Interviewer: The target is a peptidoglycan binding-like domain-containing protein from Azospirillum: MNRRLLPALTGAMLCGSLLLATPAFAACETDNLPDEMRLAFISGAQEALNEHGFNAGPVDGKMGSRTRTAIRSYQRAAKLPVDGCATQGLLDHLNFSQPKIYGPGKRR

The starting binder is a nanobody: QVQLVESGGGVVQPGRSLRLSCAASGFTIGDYAMGWYRQAPGKQRELVASINYGGGSTNYADSVKGRFTISRDNSKNTMYLQMNSLKPEDTAVYYCATILYRRGYVKLYWGQGTQVTVSS

Computed backbone of the complex, before any changes:
Amino acid sequence: MNRRLLPALTGAMLCGSLLLATPAFAACETDNLPDEMRLAFISGAQEALNEHGFNAGPVDGKMGSRTRTAIRSYQRAAKLPVDGCATQGLLDHLNFSQPKIYGPGKRR
Amino acid sequence: QVQLVESGGGVVQPGRSLRLSCAASGFTIGDYAMGWYRQAPGKQRELVASINYGGGSTNYADSVKGRFTISRDNSKNTMYLQMNSLKPEDTAVYYCATILYRRGYVKLYWGQGTQVTVSS
């Protein structure tokens, strides 16, 4: 794990004007949710990823490294942009795509 | 089936008050966390206030603390935003939002928005 996980360095200045544009890797849809909504949304993503065999870890509503890795693994398998974000689009893809996409832990 | 409808927006002078309503249908409002967001022209949507399903705990953006109050009336299935001491900077479209389970998966719902304009 690199201590410099800060974003692709396209907007390098941090002098308070950085709010105009964040790099895609630094911002997720869930970052703008209230704490309890974010917890519910990430828990739902973890549950769906686990049901599809992508090992998101415990269903605890916390975006840890295991959850982020699971999201990226699904995104690669589904040929989606690999940004590690739990979005409504990700959940919709998991639950409604045809054919269904499963990880190595599921044979369906 | 699930629907959120905002109302109560309008044009007011600085220093005045407005009360926004978010009428919910298709679910029981008191069972879920909810929030108010706003989006000014050319800006990203930002969280203004939120209310938990447990214990009525609330949270506010720094720019509105002490001026805005979120509340709900479960008997009317409606959430409110009381906006006092309005400033031109509060001009935006205001949205309510919630996250619900639907058919075994979680979904984020938004209302259509209501315009608030604060001008001198």

Where do they meet?

Designer: At a mostly helical site. The target offers hydrophobic Leu33, Pro34, Met37 and Phe41, acidic Glu36, Glu47 and Glu51, and a stretch from Gln88 to Phe96. Every structure and outcome here is computed; none is measured. Numbering is sequential along each chain, not by an antibody scheme, and edits always name binder residues.

Interviewer: Briefly, for the first round: Ala97 to Pro plus Lys107 to Gln, and binding?

Designer: In CDR3, Ala97 grazes target Met37 and Lys107 rests against target Gln88. The pair greatly impairs predicted binding. No reliable pose emerges; proline may distort the loop's base, but neither edit is isolated.

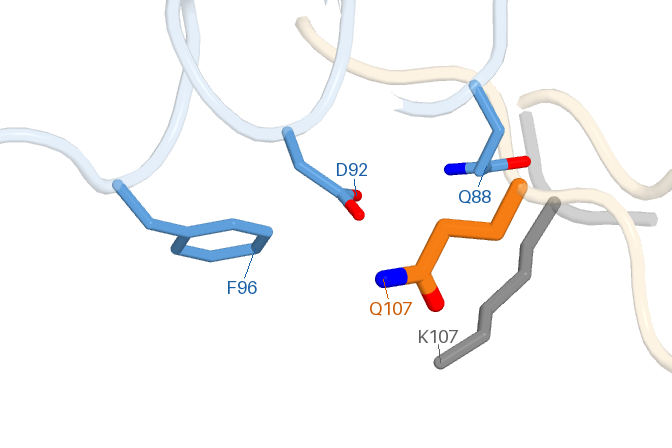
Lys107 to Gln near target Gln88, Asp92 and Phe96, with the old side chain gray, the new orange and target residues blue. Throughout, dashed lines are the polar contacts of just the one model drawn; some don't hold up in repeat predictions, and the text doesn't count them.

Interviewer: Summarise the consequence of Lys107 to Asn with Leu108 to Tyr.

Designer: Both contact target Gln88, Leu108 through its backbone while also touching target Leu33. Predicted binding is sharply reduced. The placement is uncertain, though tyrosine may be too bulky here.

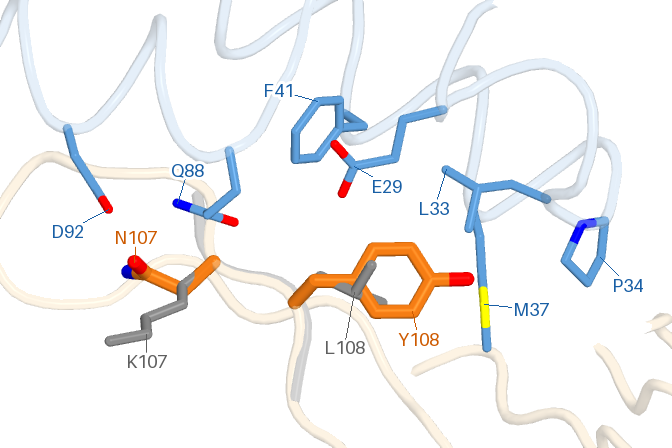
Lys107 to Asn and Leu108 to Tyr, overlaid on the starting pose near target Leu33 and Gln88.

Interviewer: Is Tyr105 to Leu with Val106 to Leu worth synthesizing for tighter binding?

Designer: In CDR3, Tyr105 lies against target Leu91, Asn95 and Phe96 and hydrogen-bonds to Asp92; Val106 meets target Phe41 and Gly44. No, it is predicted to bind worse. Without a dependable pose, I can only suggest that shape matters alongside hydrophobicity.

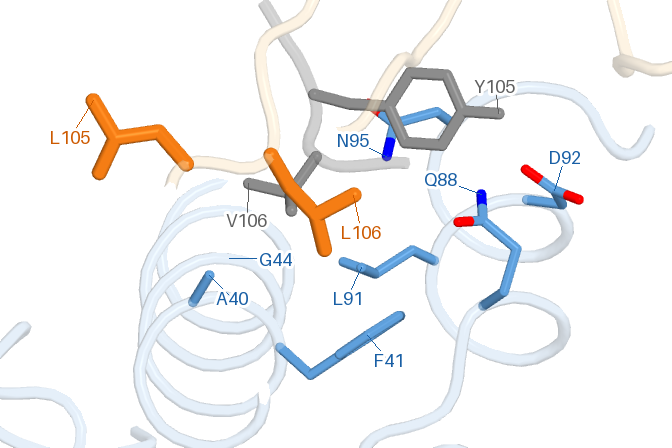
Tyr105 to Leu and Val106 to Leu near target Phe41, Leu91 and Asp92.

Interviewer: Imagine only Met34 to Ser and Tyr105 to Arg. How would affinity compare?

Designer: Met34, in CDR1, brushes target Met37, while Tyr105 covers the patch around target Phe96. Expected affinity is much lower. No convincing complex forms, possibly because aromatic packing is lost.

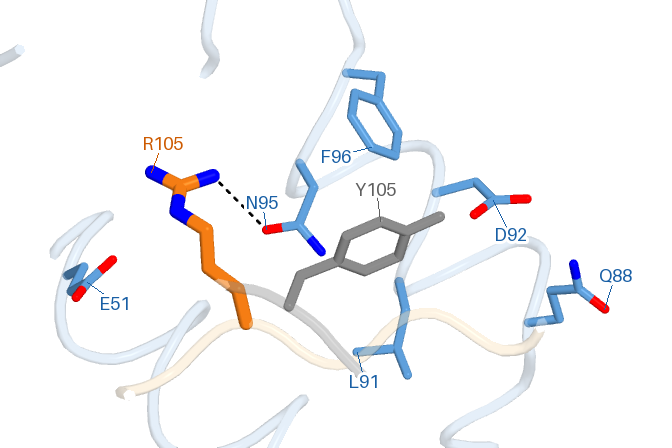
Tyr105 to Arg near target Leu91, Asn95 and Phe96.

Interviewer: Would Tyr105 to Arg with Lys107 to Asp bind any differently?

Designer: These replace the same ring and the lysine beside target Gln88. Yes, far more weakly in the prediction. The pose is unresolved, but aspartate may suit this acidic surface poorly.

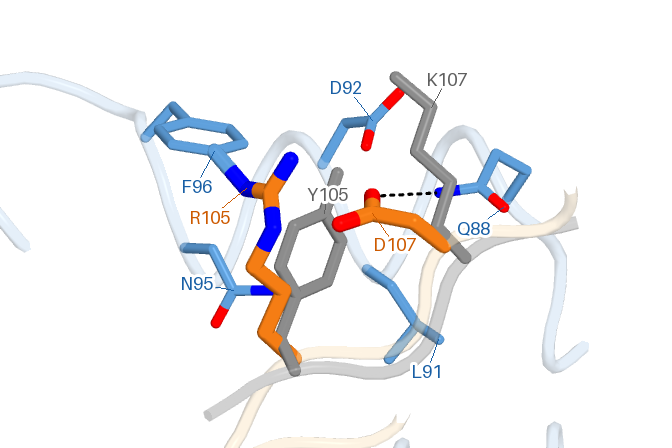
Tyr105 to Arg and Lys107 to Asp near target Gln88, Asp92 and Phe96.

Interviewer: Briefly: Tyr53 to His, and binding?

Designer: Tyr53, in CDR2, leans on target Glu36. The edit greatly improves predicted binding and enters the template, the best design so far, on which each round builds and against which it is judged. His53 keeps the packing and adds side-chain and backbone hydrogen bonds to that glutamate. The smaller ring probably allows better bonding geometry.

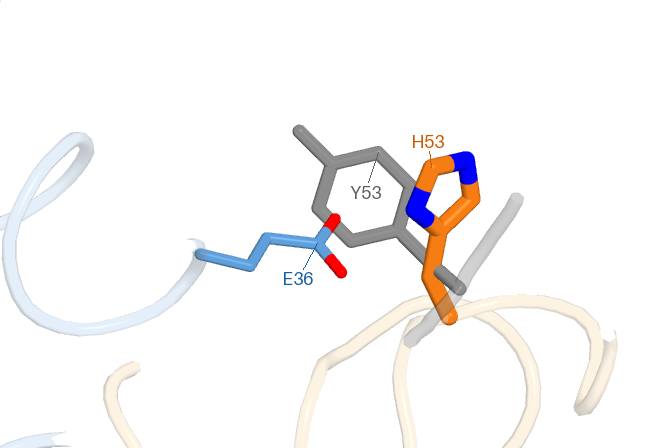
Tyr53 to His beside target Glu36.

Interviewer: Summarise the consequence of Gly104 to Lys.

Designer: Gly104, in CDR3, has no consistent target contact. Predicted binding is essentially unaltered, so the template stays. Lys104 forms a salt bridge with target Glu51, and binder Tyr101 reaches target Ala40. The cost of desolvating and ordering lysine may offset those gains.

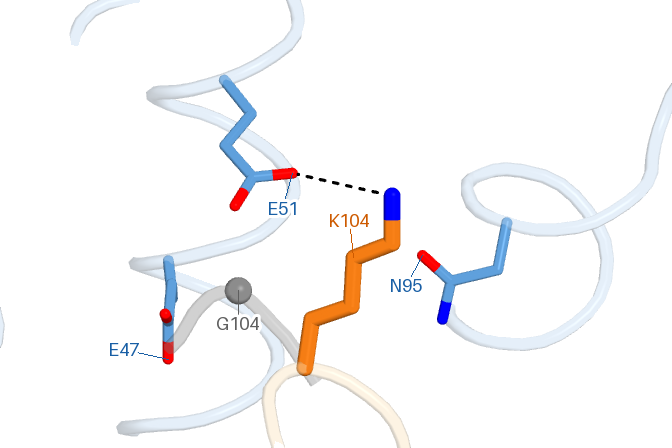
Gly104 to Lys near target Glu47, Glu51 and Asn95.

Interviewer: Is His53 to Ser with Lys107 to Asp worth making?

Designer: His53 bonds to target Glu36, and Lys107 touches target Gln88. No, modelled binding is far worse. There is no trustworthy pose; a shortened hydrogen-bond donor and added negative charge could both contribute.

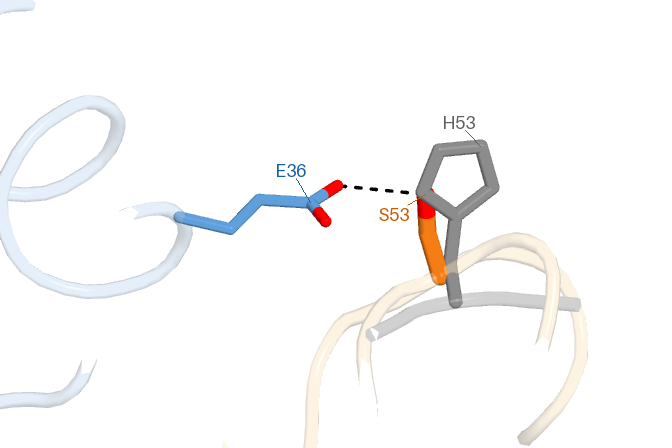
His53 to Ser beside target Glu36.

Interviewer: Imagine the template with Thr98 to Val and Gly104 to Tyr. How does affinity compare?

Designer: Thr98, in CDR3, skims target Met37; Gly104 has no steady partner. Predicted affinity is far lower. With the placement uncertain, contacts don't explain why.

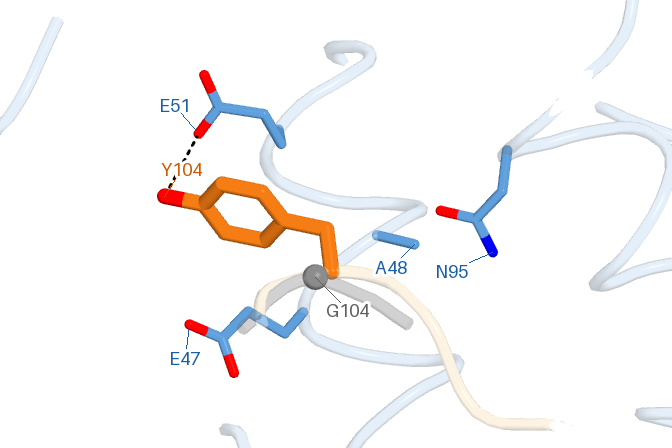
Gly104 to Tyr near target Glu47, Ala48 and Glu51.

Interviewer: Would Val106 to Leu with Lys107 to Arg change binding?

Designer: Val106 fits against target Phe41, Gly44 and Leu91, and its backbone bonds to target Gln88, which Lys107 also touches. Yes, computed binding is much weaker, with no settled pose. Both variants carrying Leu106 lose ground, which suggests crowding, although neither isolates it.

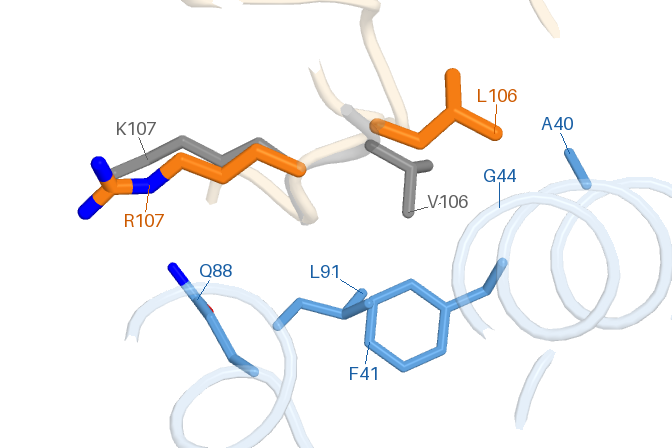
Val106 to Leu and Lys107 to Arg near target Phe41 and Gln88.

Interviewer: Briefly: Ile99 to Leu plus Gly104 to Lys?

Designer: Ile99, in CDR3, contacts target Leu33, Met37 and Phe41; Gly104 holds nothing steadily. The pair improves predicted binding, and both edits join the template.

Leu99 keeps target Met37 and Phe41. Lys104 lies along target Glu47, Ala48 and Glu51, with a salt bridge to Glu51 and a backbone hydrogen bond to Asn95. Binder Arg103 pairs with target Glu47 and binder Tyr101 meets target Ala40, while Lys107 leaves target Gln88. Since lysine alone changes little, Leu99 may help the loop settle differently.

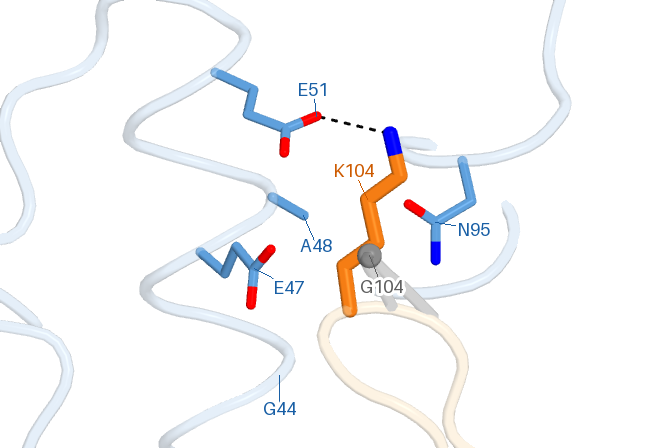
Gly104 to Lys near target Glu47, Ala48, Glu51 and Asn95.

Interviewer: Summarise the consequence of His53 to Arg.

Designer: His53 packs against and hydrogen-bonds to target Glu36. Predicted binding is reduced. Arginine keeps the backbone bond and gains a salt bridge, but loses the packing. Binder Arg103 also loses its bridge to target Glu47, and Lys104 its hold on target Ala48 and Asn95. Fit seems to matter more here than charge.

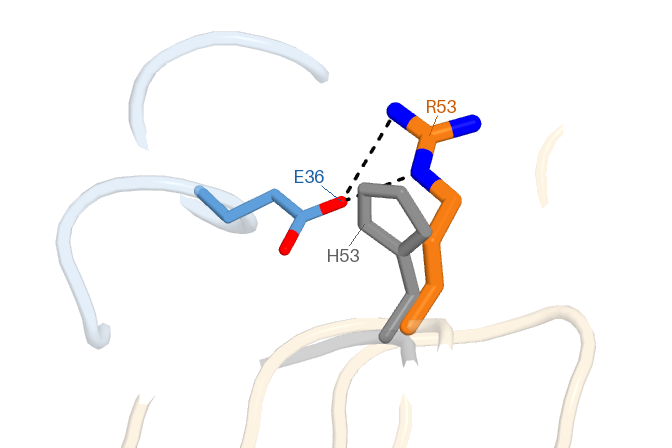
His53 to Arg beside target Glu36.

Interviewer: Is Tyr101 to Trp with Lys104 to Ile worth synthesizing?

Designer: Tyr101, in CDR3, touches target Ala40, and Lys104 bridges to target Glu51. No, it is expected to bind far worse. Trp101 keeps its contact, but Ile104 loses target Glu51, which binder Arg103 picks up. Lost charge or the larger ring could be responsible.

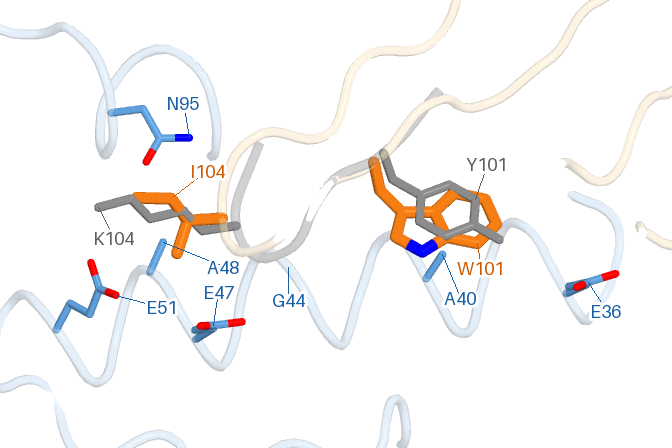
Tyr101 to Trp and Lys104 to Ile near target Ala40, Glu47 and Glu51.

Interviewer: Imagine only Met34 to Ser and Leu99 to Ile. How would affinity compare?

Designer: Met34 scarcely reaches target Met37, while Leu99 sits against target Met37 and Phe41. Predicted affinity is higher, and this becomes the template.

The edited positions keep the same partners. Elsewhere, binder Tyr101 gains a hydrogen bond to target Glu36, Val106 reaches target Ala40, and Leu108 trades target Leu33 for Phe41. Framework hydrogen bonds to target Asn32 disappear. The benefit may come from repositioning CDR3, but neither edit can take sole credit.

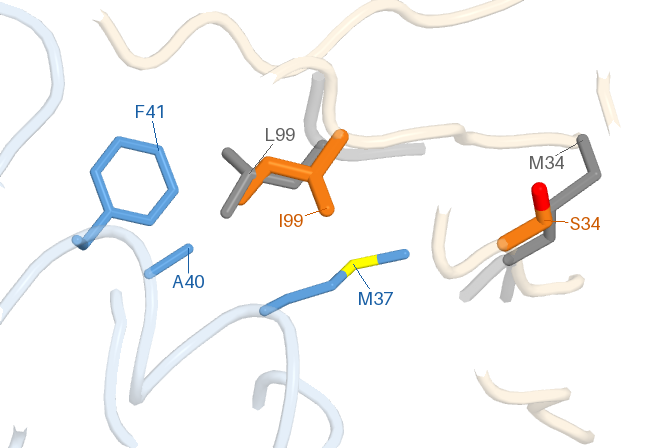
Met34 to Ser and Leu99 to Ile with target Met37, Ala40 and Phe41.

Interviewer: Would Lys104 to Asp with Tyr105 to His bind differently?

Designer: Lys104 pairs with target Glu51, and Tyr105 rests on target Asn95 and Phe96. Yes, far more weakly as modelled. No clear pose emerges; the target's glutamates plausibly repel aspartate.

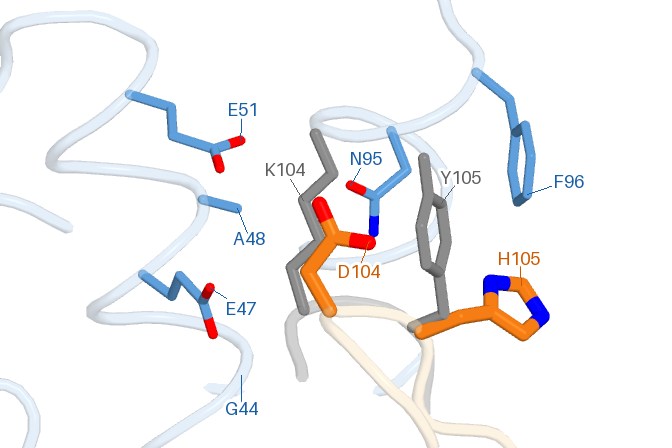
Lys104 to Asp and Tyr105 to His near target Glu47, Glu51 and Phe96.

Interviewer: Briefly: Asn52 to His plus Lys104 to Leu?

Designer: Asn52, in CDR2, just grazes target Glu36; Lys104 spans target Glu47, Ala48, Glu51 and Asn95. The pair severely impairs predicted binding. His52 gains a hydrogen bond to target Glu36, but Leu104 lacks the salt bridge and much of the packing, which may outweigh it.

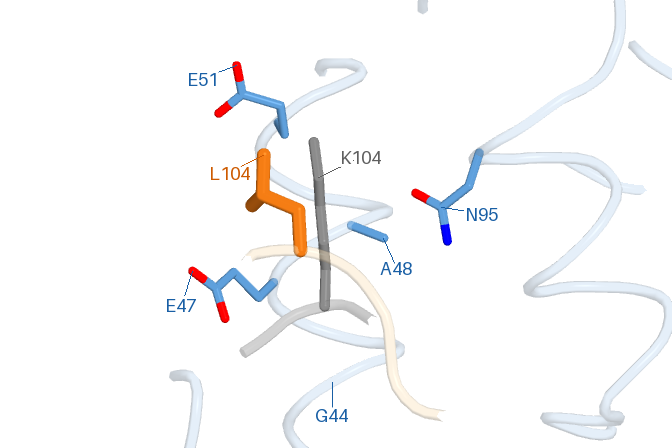
Lys104 to Leu near target Glu47, Glu51 and Asn95.

Interviewer: Summarise the consequence of Ala33 to Arg with Thr98 to Val.

Designer: Ala33, in CDR1, nestles against target Glu36 and Met37; Thr98 has no stable contact. Computed binding is greatly reduced. Val98 stays unengaged, and Arg33 bridges to target Glu36, but binder His53 loses its packing and backbone bond there. Arginine may crowd it out.

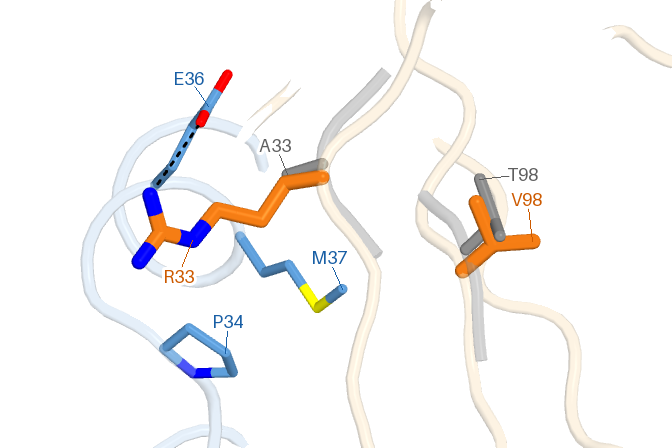
Ala33 to Arg and Thr98 to Val with target Pro34, Glu36 and Met37.

Interviewer: Is Ala33 to Leu with Lys104 to Gly worth making?

Designer: Ala33 touches target Glu36 and Met37, and Lys104 holds the patch around target Glu51. No, predicted binding is far worse. Leu33 keeps only target Glu36, and Gly104 hardly reaches the surface. Binder Ser50 gains a hydrogen bond to that glutamate while His53 loses its own. Disturbing both patches probably explains the loss.

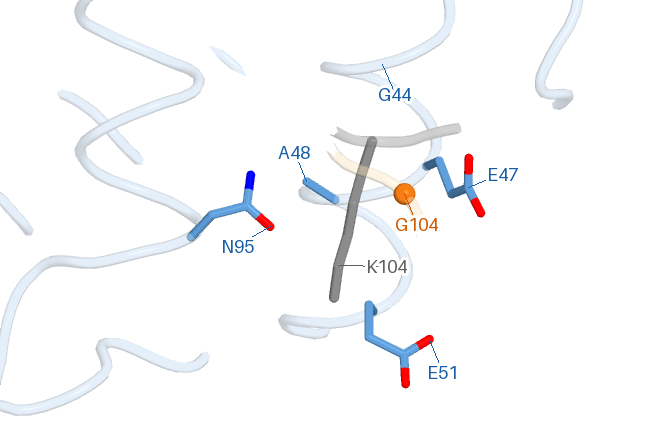
Lys104 to Gly near target Glu47, Ala48 and Glu51.

Interviewer: Which design is best overall?

Designer: The one carrying Met34 to Ser, Tyr53 to His and Gly104 to Lys, with Ile99 restored. It is predicted to bind far better than the start, with a confidently modelled interface: QVQLVESGGGVVQPGRSLRLSCAASGFTIGDYASGWYRQAPGKQRELVASINHGGGSTNYADSVKGRFTISRDNSKNTMYLQMNSLKPEDTAVYYCATILYRRKYVKLYWGQGTQVTVSS

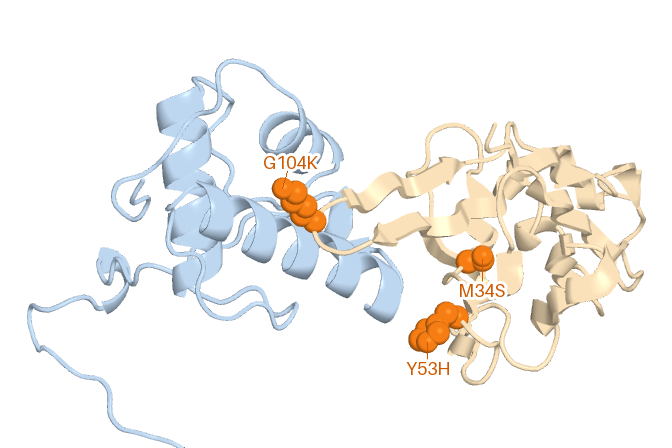
The final complex, with the target pale blue, the binder pale orange and side chains differing from the start as orange spheres.

Interviewer: What does this target want from a binder?

Designer: Around target Glu36, the predictions favor a hydrogen-bonding His53, supported by binder Tyr101 and a small Ala33. They favor aliphatic Ile99, Val106 and Leu108 over the target's Met37 and Phe41 patch, with backbone bonds to target Gln88, and aromatic Tyr105 against target Asn95 and Phe96. Positive Arg103 and Lys104 suit target Glu47 and Glu51, although lysine's benefit depends on its surroundings.

They disfavor arginine at binder position 53 and, on the less certain evidence of paired edits, bulk at 33 or 106, acids at 104 or 107, and replacing Lys104 or Tyr105. An added salt bridge does not guarantee better predicted binding, especially when existing contacts are lost.